# Fitting a minibinder to a 5'-deoxynucleotidase

The binder covers a patch of glutamate-rich helix and neighboring loops on its target, a 5'-deoxynucleotidase from the Patescibacteria group. It is a 67-residue minibinder that meets this surface with its second and third helices.

Target sequence: MKKENKNRSVEQIANFVYEAGALAKTPRSGLWVLGSGRQSVAEHILRTSYIAYALCHLTPEANKNRVIFLALMHDIGEGRTSDLNYIHQRYGRLAEGEAVKDIAASVPFGEEIKVAYEEEQARVSIEARLAKDADNLEWIATLREEEVKGNIKARSWVKIAEKRLKTEAGQAVGARLLKTNPDAWWFDEKDKWFVTRAPSEKPWKTAEKKEKRQEGKK

Starting binder: GVAEKMDEVARLIDQQPDPNDEFTQIAKRLLAYNRKQLAKMSPDDVAGRKYLMRAAQELAAELRRRQ

This is the structural model for those sequences.
């Protein structure tokens, strides 16, 4: 009796493990319309979850674990439905709610998946608003990356996406993403290391030296 | 506390004009799930209890707005 129930749960989990892999095979179709770039739904979900985590630093009242879980689950149904871009959405719709219902029925922990999906969609809780902002911020980051590669169509799309941000934290991060070069975290053309490749001039050692000098001047 | 605020949410759900409204149905499921979480929750889980209280407050406020 208990062994049979555990064996059924293990079988359901094994199927879920393979189903989650479909997210990596599902393209984000908005990039087709944009005309450059590629991204899977899995890659989108991964960065969305990191952004959700970071937004919690700016929103200490939010439950961090909940925000991350909402972000992780928000597009899980797209492994079954695909991701529908704005052109296609005007002339059709996906049964995303039904896909999430079927996913929830396929595993013993499905209720929490369905509840997380619905909470994120309703956008009432602070956690849901942050998770939805993280979703939109991931799109903004993707568009900014394509813009700096030379796709000037992305400029107006970024402005539209920025208007979807609803939390103070989301809006602050969104505004800063528009002003930040996507490579600034690792690349500084004034850093000699990128010319010399000398071990003593590695970027993290150089940054430490700059920070210490600035602290000393204060 | 949390249970009392959840009872308020339940009453507000029952007062909605259309019981088949999509948000009302979502609120029912969120409330039912959160009651299960509260029942399982350690007394020492301060962050989780704060989350459940705020979630109930947010649901109550939104249900009032939709009346």
């Amino acid at each position: 009796m208990k062994k049979e129930n555990k064996n059924r749960s293990v079988e359901q989990i094994a199927n879920f493990v393979y189903e989650a892999g479909a997210l990596a095979k599902t393209p984000r179709s908005g990039l087709w319309v944009l005309g450059s770039g590629r991204q899977s739904v899995a890659e989108h979900i991964l960065r969305t979850s990191y952004i959700a985590y970071a937004l919690c630093h700016l929103t200490p009242e939010a439950n961090k674990n909940r925000v991350i879980f909402l972000a992780l689950m928000h597009d899980i149904g797209e492994g079954r439905t695909s991701d529908l871009n704005y052109i296609h959405q005007r002339y059709g719709r996906l049964a995303e709610g039904e896909a999430v219902k079927d996913i929830a029925a396929s595993v013993p922990f499905g209720e929490e998946i369905k509840v997380a999906y619905e909470e994120e969609q309703a956008r009432v809780s602070i956690e849901a608003r942050l998770a939805k902002d993280a979703d939109n911020l991931e799109w903004i980051a993707t568009l900014r990356e394509e813009e700096v590669k030379g796709n000037i169509k992305a400029r107006s799309w970024v402005k539209i996406a920025e208007k979807r941000l609803k939390t103070e934290a989301g809006q602050a991060v969104g505004a800063r993403l528009l002003k930040t070069n996507p490579d600034a975290w690792w690349f500084d053309e004034k850093d000699k290391w990128f010319v010399t490749r000398a071990p003593s001039e590695k970027p993290w050692k150089t940054a430490e030296k700059k920070e210490k000098r600035q602290e000393g001047k204060k | 506390g949390v249970a009392e605020k959840m009872d308020e949410v339940a009453r507000l759900i029952d007062q909605q004009p259309d019981p088949n409204d999509e948000f009302t149905q979502i609120a029912k499921r969120l409330l039912a799930y959160n009651r299960k979480q509260l029942a399982k929750m350690s007394p020492d889980d301060v962050a989780g209890r704060k989350y459940l209280m705020r979630a109930a407050q947010e649901l109550a406020a939104e249900l009032r707005r939709r009346q």

Every structure and every effect on binding here is computed, a judgment from a model's view of the interface, and none is measured. Each variant is built on the best design so far and compared with it.

## 1. E58P

Does E58P push the binder's affinity up or down? Far down, by prediction. On helix 3, the binder's E58 rests against target S125 and hydrogen-bonds to the backbone of I126. With proline, the binder cannot be placed reliably. Proline cannot make that side-chain bond and tends to disrupt helices, so both effects may contribute.

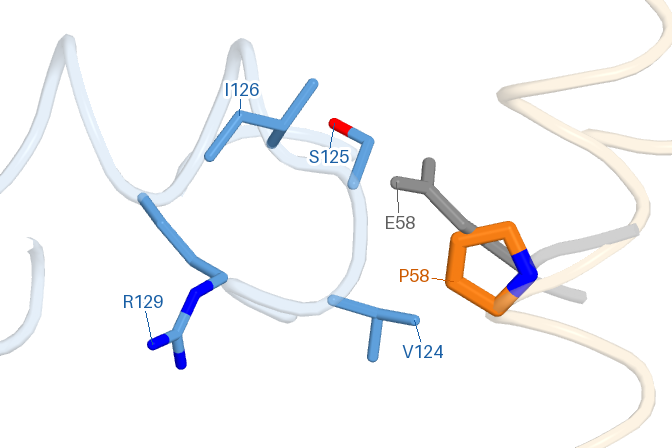
E58P, with the old side chain gray, the new one orange, and target V124, S125, I126 and R129 blue. Throughout, dashed lines are the polar contacts of just the one model drawn; some don't hold up in repeat predictions, and the text doesn't count them.

## 2. G1S and R65K

If G1S and R65K go into the binder, is the complex more or less stable? About equally stable in the model, and the starting design stays. Neither position, one in a loop and one on helix 3, touches the target steadily before or after.

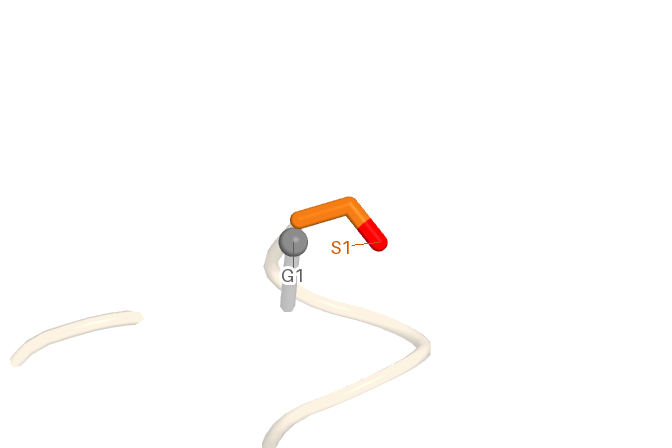
G1S, with no target residue near enough to draw.

## 3. Y33H

Weaker or stronger: the binder with Y33H? Neither, as predicted, so it is not kept. The tyrosine on helix 2 lies against target E111, E112 and V115. The smaller histidine ring keeps E112 and V115, which may be enough here, even though binder Y51 also loses its hydrogen bond to target R66.

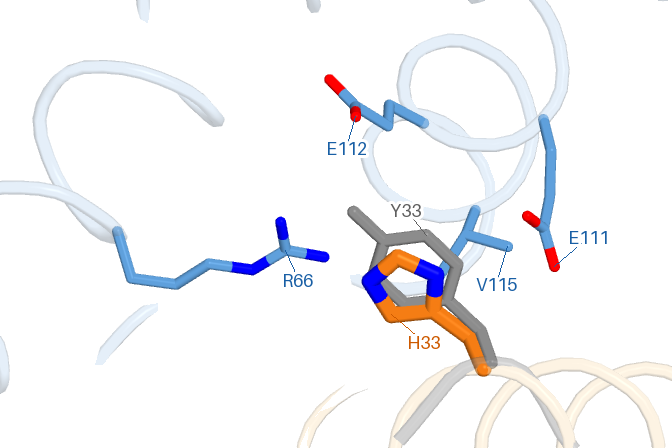
Y33H beside target R66, E111, E112 and V115.

## 4. E58A and E62W

Should I prioritize E58A with E62W when choosing binders to make? No, predicted binding falls. Alanine cannot hydrogen-bond to the backbone of target I126, and tryptophan adds bulk where binder E62 meets target V124. Either could explain why the model finds no dependable arrangement.

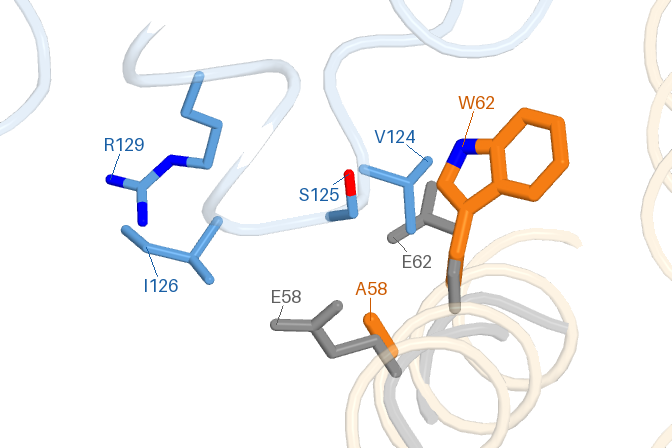
E58A and E62W near target V124, S125, I126 and R129.

## 5. F23D and R54A

Which way do F23D and R54A move affinity? Sharply down, the model says, and the binder's placement becomes uncertain. Aspartate puts a charge where binder F23 covers the nonpolar target residues A122 and V124. Alanine removes an arginine that forms a salt bridge with target E127, touches I126 and hydrogen-bonds to the E61 backbone. Both losses look costly, but their shares cannot be separated.

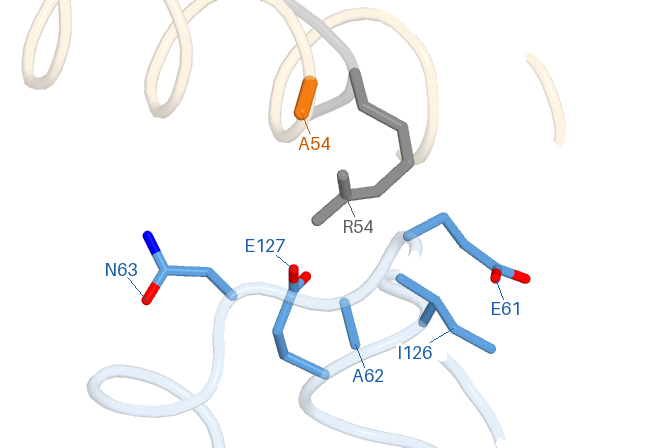
R54A with target E61, N63, I126 and E127.

## 6. K40Q and A55L

Would K40Q and A55L make the complex more or less stable? More stable, by computation, and both are carried forward. Position 40 has no steady target contact either way. Nor does A55, but leucine there just reaches target E119 and S125, while binder E58 gains contact with target V124. Leucine may fill a little space at the interface, though K40Q could also contribute.

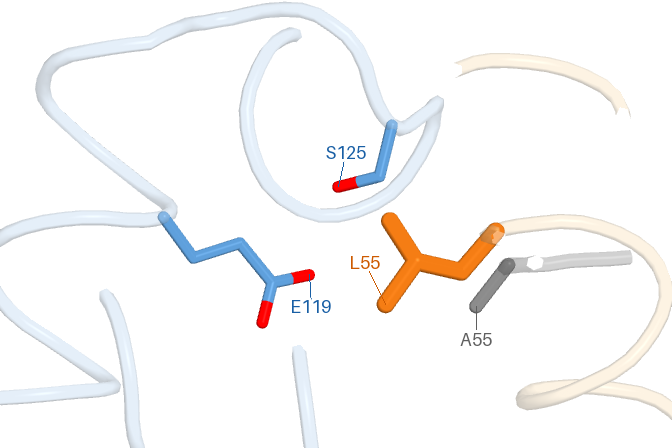
A55L beside target E119 and S125.

## 7. L30A and A47L

Is the binder weaker or stronger with L30A and A47L? Neither, in the prediction, and the pair is left behind. Shortening L30 trades its contact with target E119 for a light touch on V115. Position 47 goes from grazing target N63 to hydrogen-bonding with it through the binder's backbone, and binder E58 loses target V124. Gains and losses may cancel.

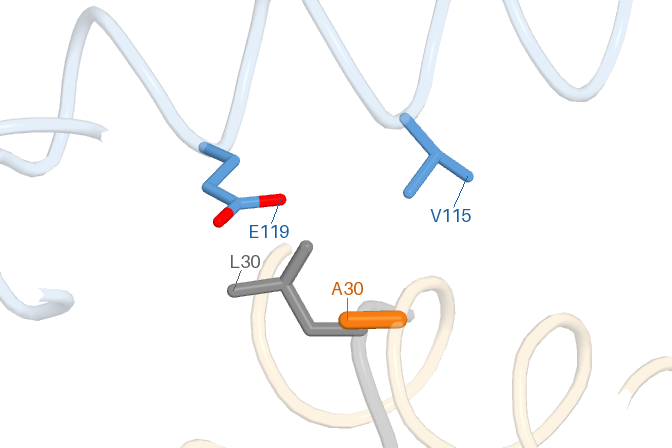
L30A near target V115 and E119.

## 8. E58R and E62L

Does a binder with E58R and E62L deserve priority? No, it is expected to bind less well, and its position on the target is unresolved. In the best design so far, E58 touches target V124 and S125, bonds to the I126 backbone and forms a salt bridge with R129. Arginine might suit nearby target E127, but could repel R129 and lose the backbone bond. E62L changes the contact with target V124 at the same time, so the cause is uncertain.

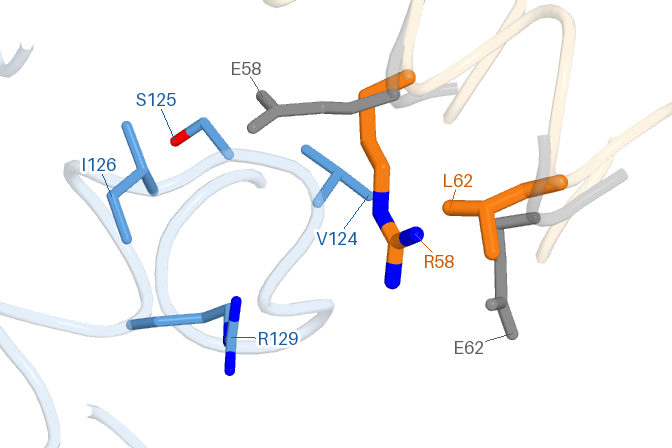
E58R and E62L with target V124, S125, I126 and R129.

## 9. R11K and R65K

In your opinion, do R11K and R65K raise or lower affinity? They raise predicted affinity, and both join the best design so far. These substitutions, on helices 1 and 3, preserve positive charge, and neither position steadily touches the target before or after. The contacts do not explain the gain.

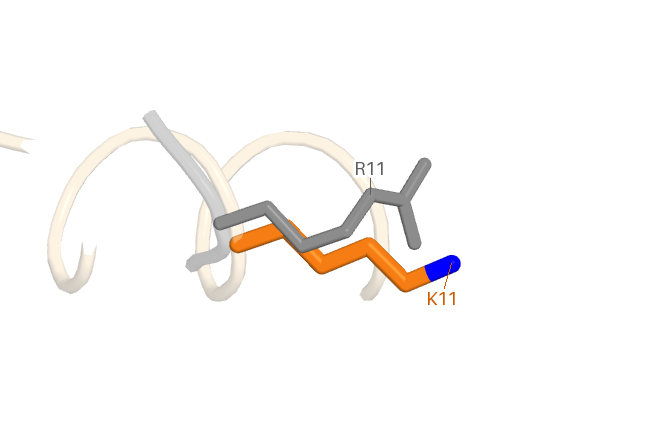
R11K, with no target residue close enough to show.

## 10. A60E

If A60E goes in, does the complex gain or lose stability? It loses modelled stability, so alanine stays. Neither residue holds a contact with the target, but the interface shifts. Binder L30 and L59 gain target E118 and V124 respectively, while binder Y33 loses target E112, and binder E58 loses target S125 and the I126 backbone bond. The new charge may act indirectly, by changing how helix 3 sits.

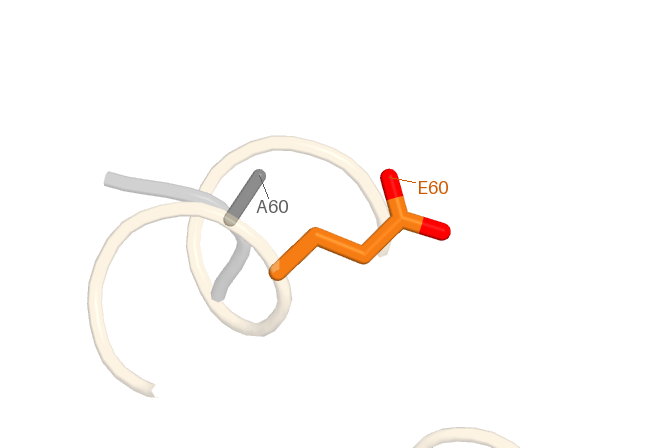
A60E, with no target residue within drawing range.

## 11. A47H and E58Y

Weaker or stronger: the binder with A47H and E58Y? Much weaker, by prediction, with no trustworthy bound structure. Beforehand, the backbone of binder A47 hydrogen-bonds to target N63, and binder E58 engages target S125 and the I126 backbone. Either ring could crowd its site, and tyrosine also removes the carboxylate that accepts the I126 bond.

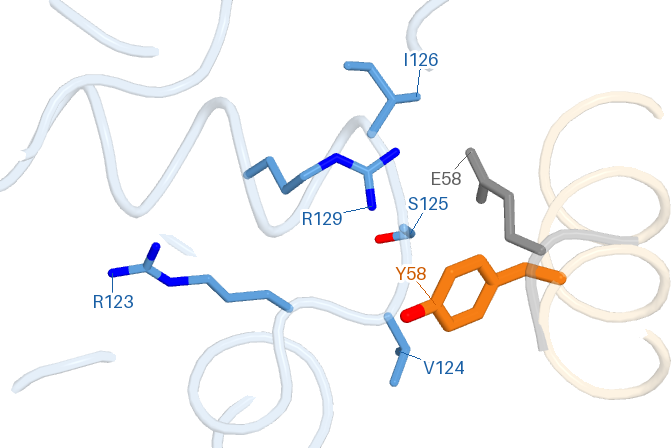
E58Y among target R123, V124, S125, I126 and R129.

## 12. E8I and Y33H

Should E8I with Y33H be high on my list to make? No, computed binding falls. Position 8 stays clear of steady target contact. Histidine again keeps target E112 and V115 but loses E111, and binder Y51 loses contact with target E119. Since Y33H alone changes little in variant 3, the cost may come from E8I or from histidine behaving differently in this later design.

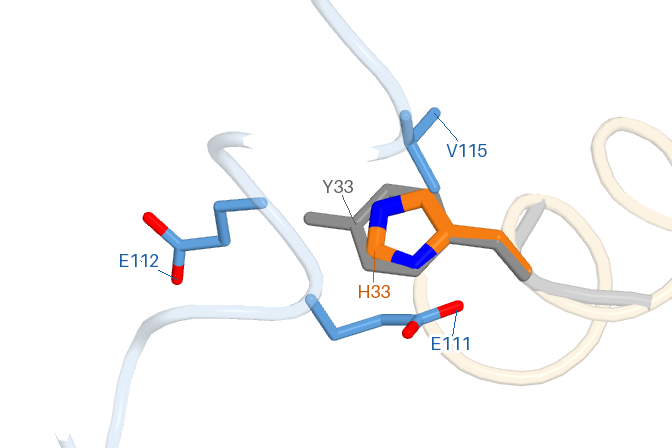
Y33H against target E111, E112 and V115.

## 13. N34W

Does N34W send affinity up or down? Up, according to the model, and it is carried forward. Neither asparagine nor tryptophan at this helix 2 position makes steady target contact. Elsewhere, binder Y33 loses target E112, and binder A47 and Y51 lose their hydrogen bonds to target N63 and R66. These contacts do not account for the improvement; the large ring might help the binder's own helices fit together.

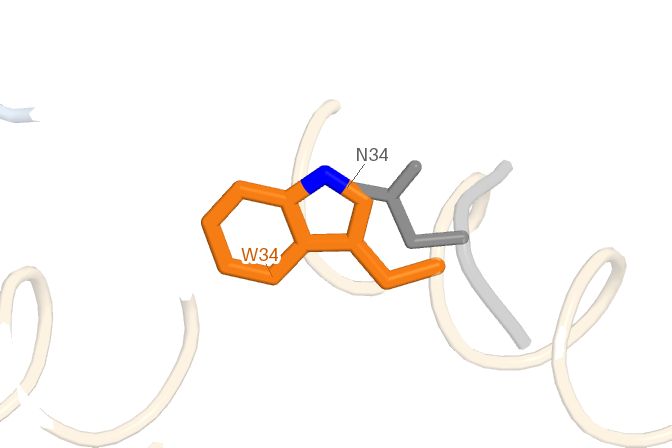
N34W, with no target residue near enough to appear.

## 14. R54Y and E58I

Is the complex more or less stable with R54Y and E58I? Far less stable, in the prediction, and no convincing placement emerges. Tyrosine cannot reproduce the salt bridge from R54 to target E127, and isoleucine puts a branched, nonpolar side chain where E58 meets target S125. This polar patch probably suits the original pair better.

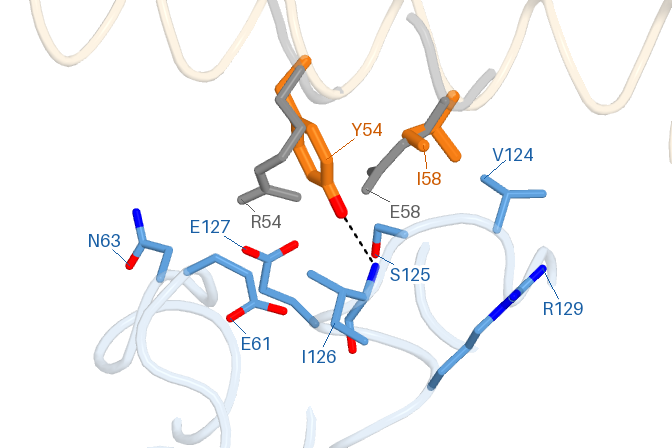
R54Y and E58I near target E61, S125, I126, E127 and R129.

## 15. R54N and E62Y

Do R54N and E62Y give a weaker or a stronger binder? A much weaker one is predicted, with its binding position in doubt. Asparagine is short and neutral, so it cannot form the salt bridge with target E127. That is a plausible cause, although tyrosine may also fit poorly where E62 touches target V124.

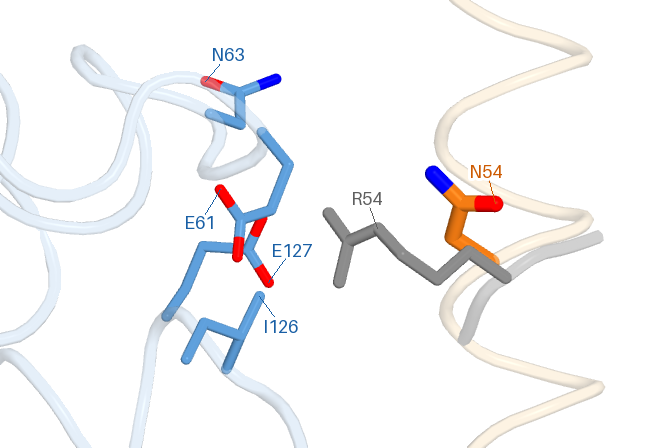
R54N with target E61, N63, I126 and E127.

## 16. R29Y and E62L

Should I put R29Y with E62L ahead of other binders? No, predicted binding falls steeply. Tyrosine lies against target K114, V115 and E118, removing R29's like-charge approach to K114 but also its salt bridge with E118. Leucine keeps position 62's contact with target V124. Binder I26 gains target A122, and target V124 gains binder L30 and W34 while losing F23. The added contacts may fail to repay the lost salt bridge, though neither substitution is tested alone.

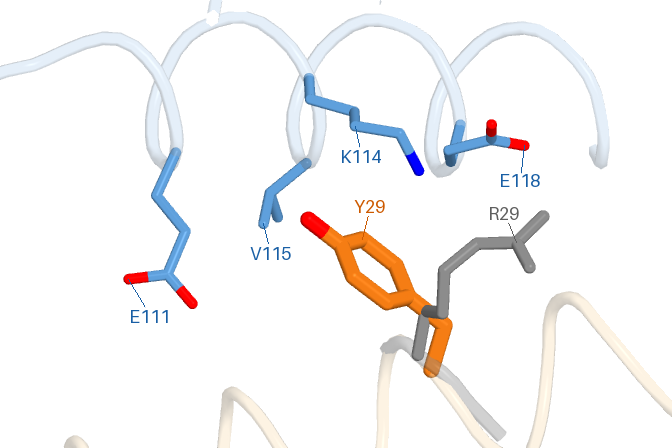
R29Y beside target E111, K114, V115 and E118.

## The best design and what the target favors

The best design overall is variant 13, which carries R11K, N34W, K40Q, A55L and R65K. It is predicted to bind far better than the start, and its interface is modelled with confidence.

Final binder: GVAEKMDEVAKLIDQQPDPNDEFTQIAKRLLAYWRKQLAQMSPDDVAGRKYLMRLAQELAAELRKRQ

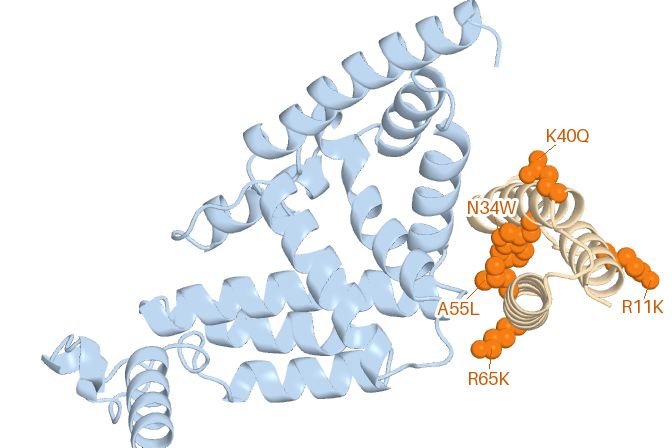
The final complex, with the target pale blue, the binder pale orange and side chains that differ from the start as orange spheres.

On binder helix 2, the predictions favor nonpolar and aromatic side chains flanked by polar ones. F23 covers target A122 and V124, I26 and L30 lie against target E118 and E119, and Y33 meets target E111 and V115. Binder R29 and K36 supply positive charges for target E118 and E111, while binder E22 hydrogen-bonds to target Q121. Positions 30 and 33 show some tolerance, and 22, 26 and 36 are untested.

On helix 3, the favored design has aromatic Y51 against target N63, positive R54 paired with target E127, and glutamates at 58 and 62 beside target S125 and V124.

The predictions argue against proline at 58 and glutamate at 60. Every variant that replaces binder F23, R29, R54, E58 or E62 also fares worse, though nearly all are paired substitutions, which leaves individual blame uncertain. The predicted gains come from keeping those side chains and changing positions with little or no direct contact with the target.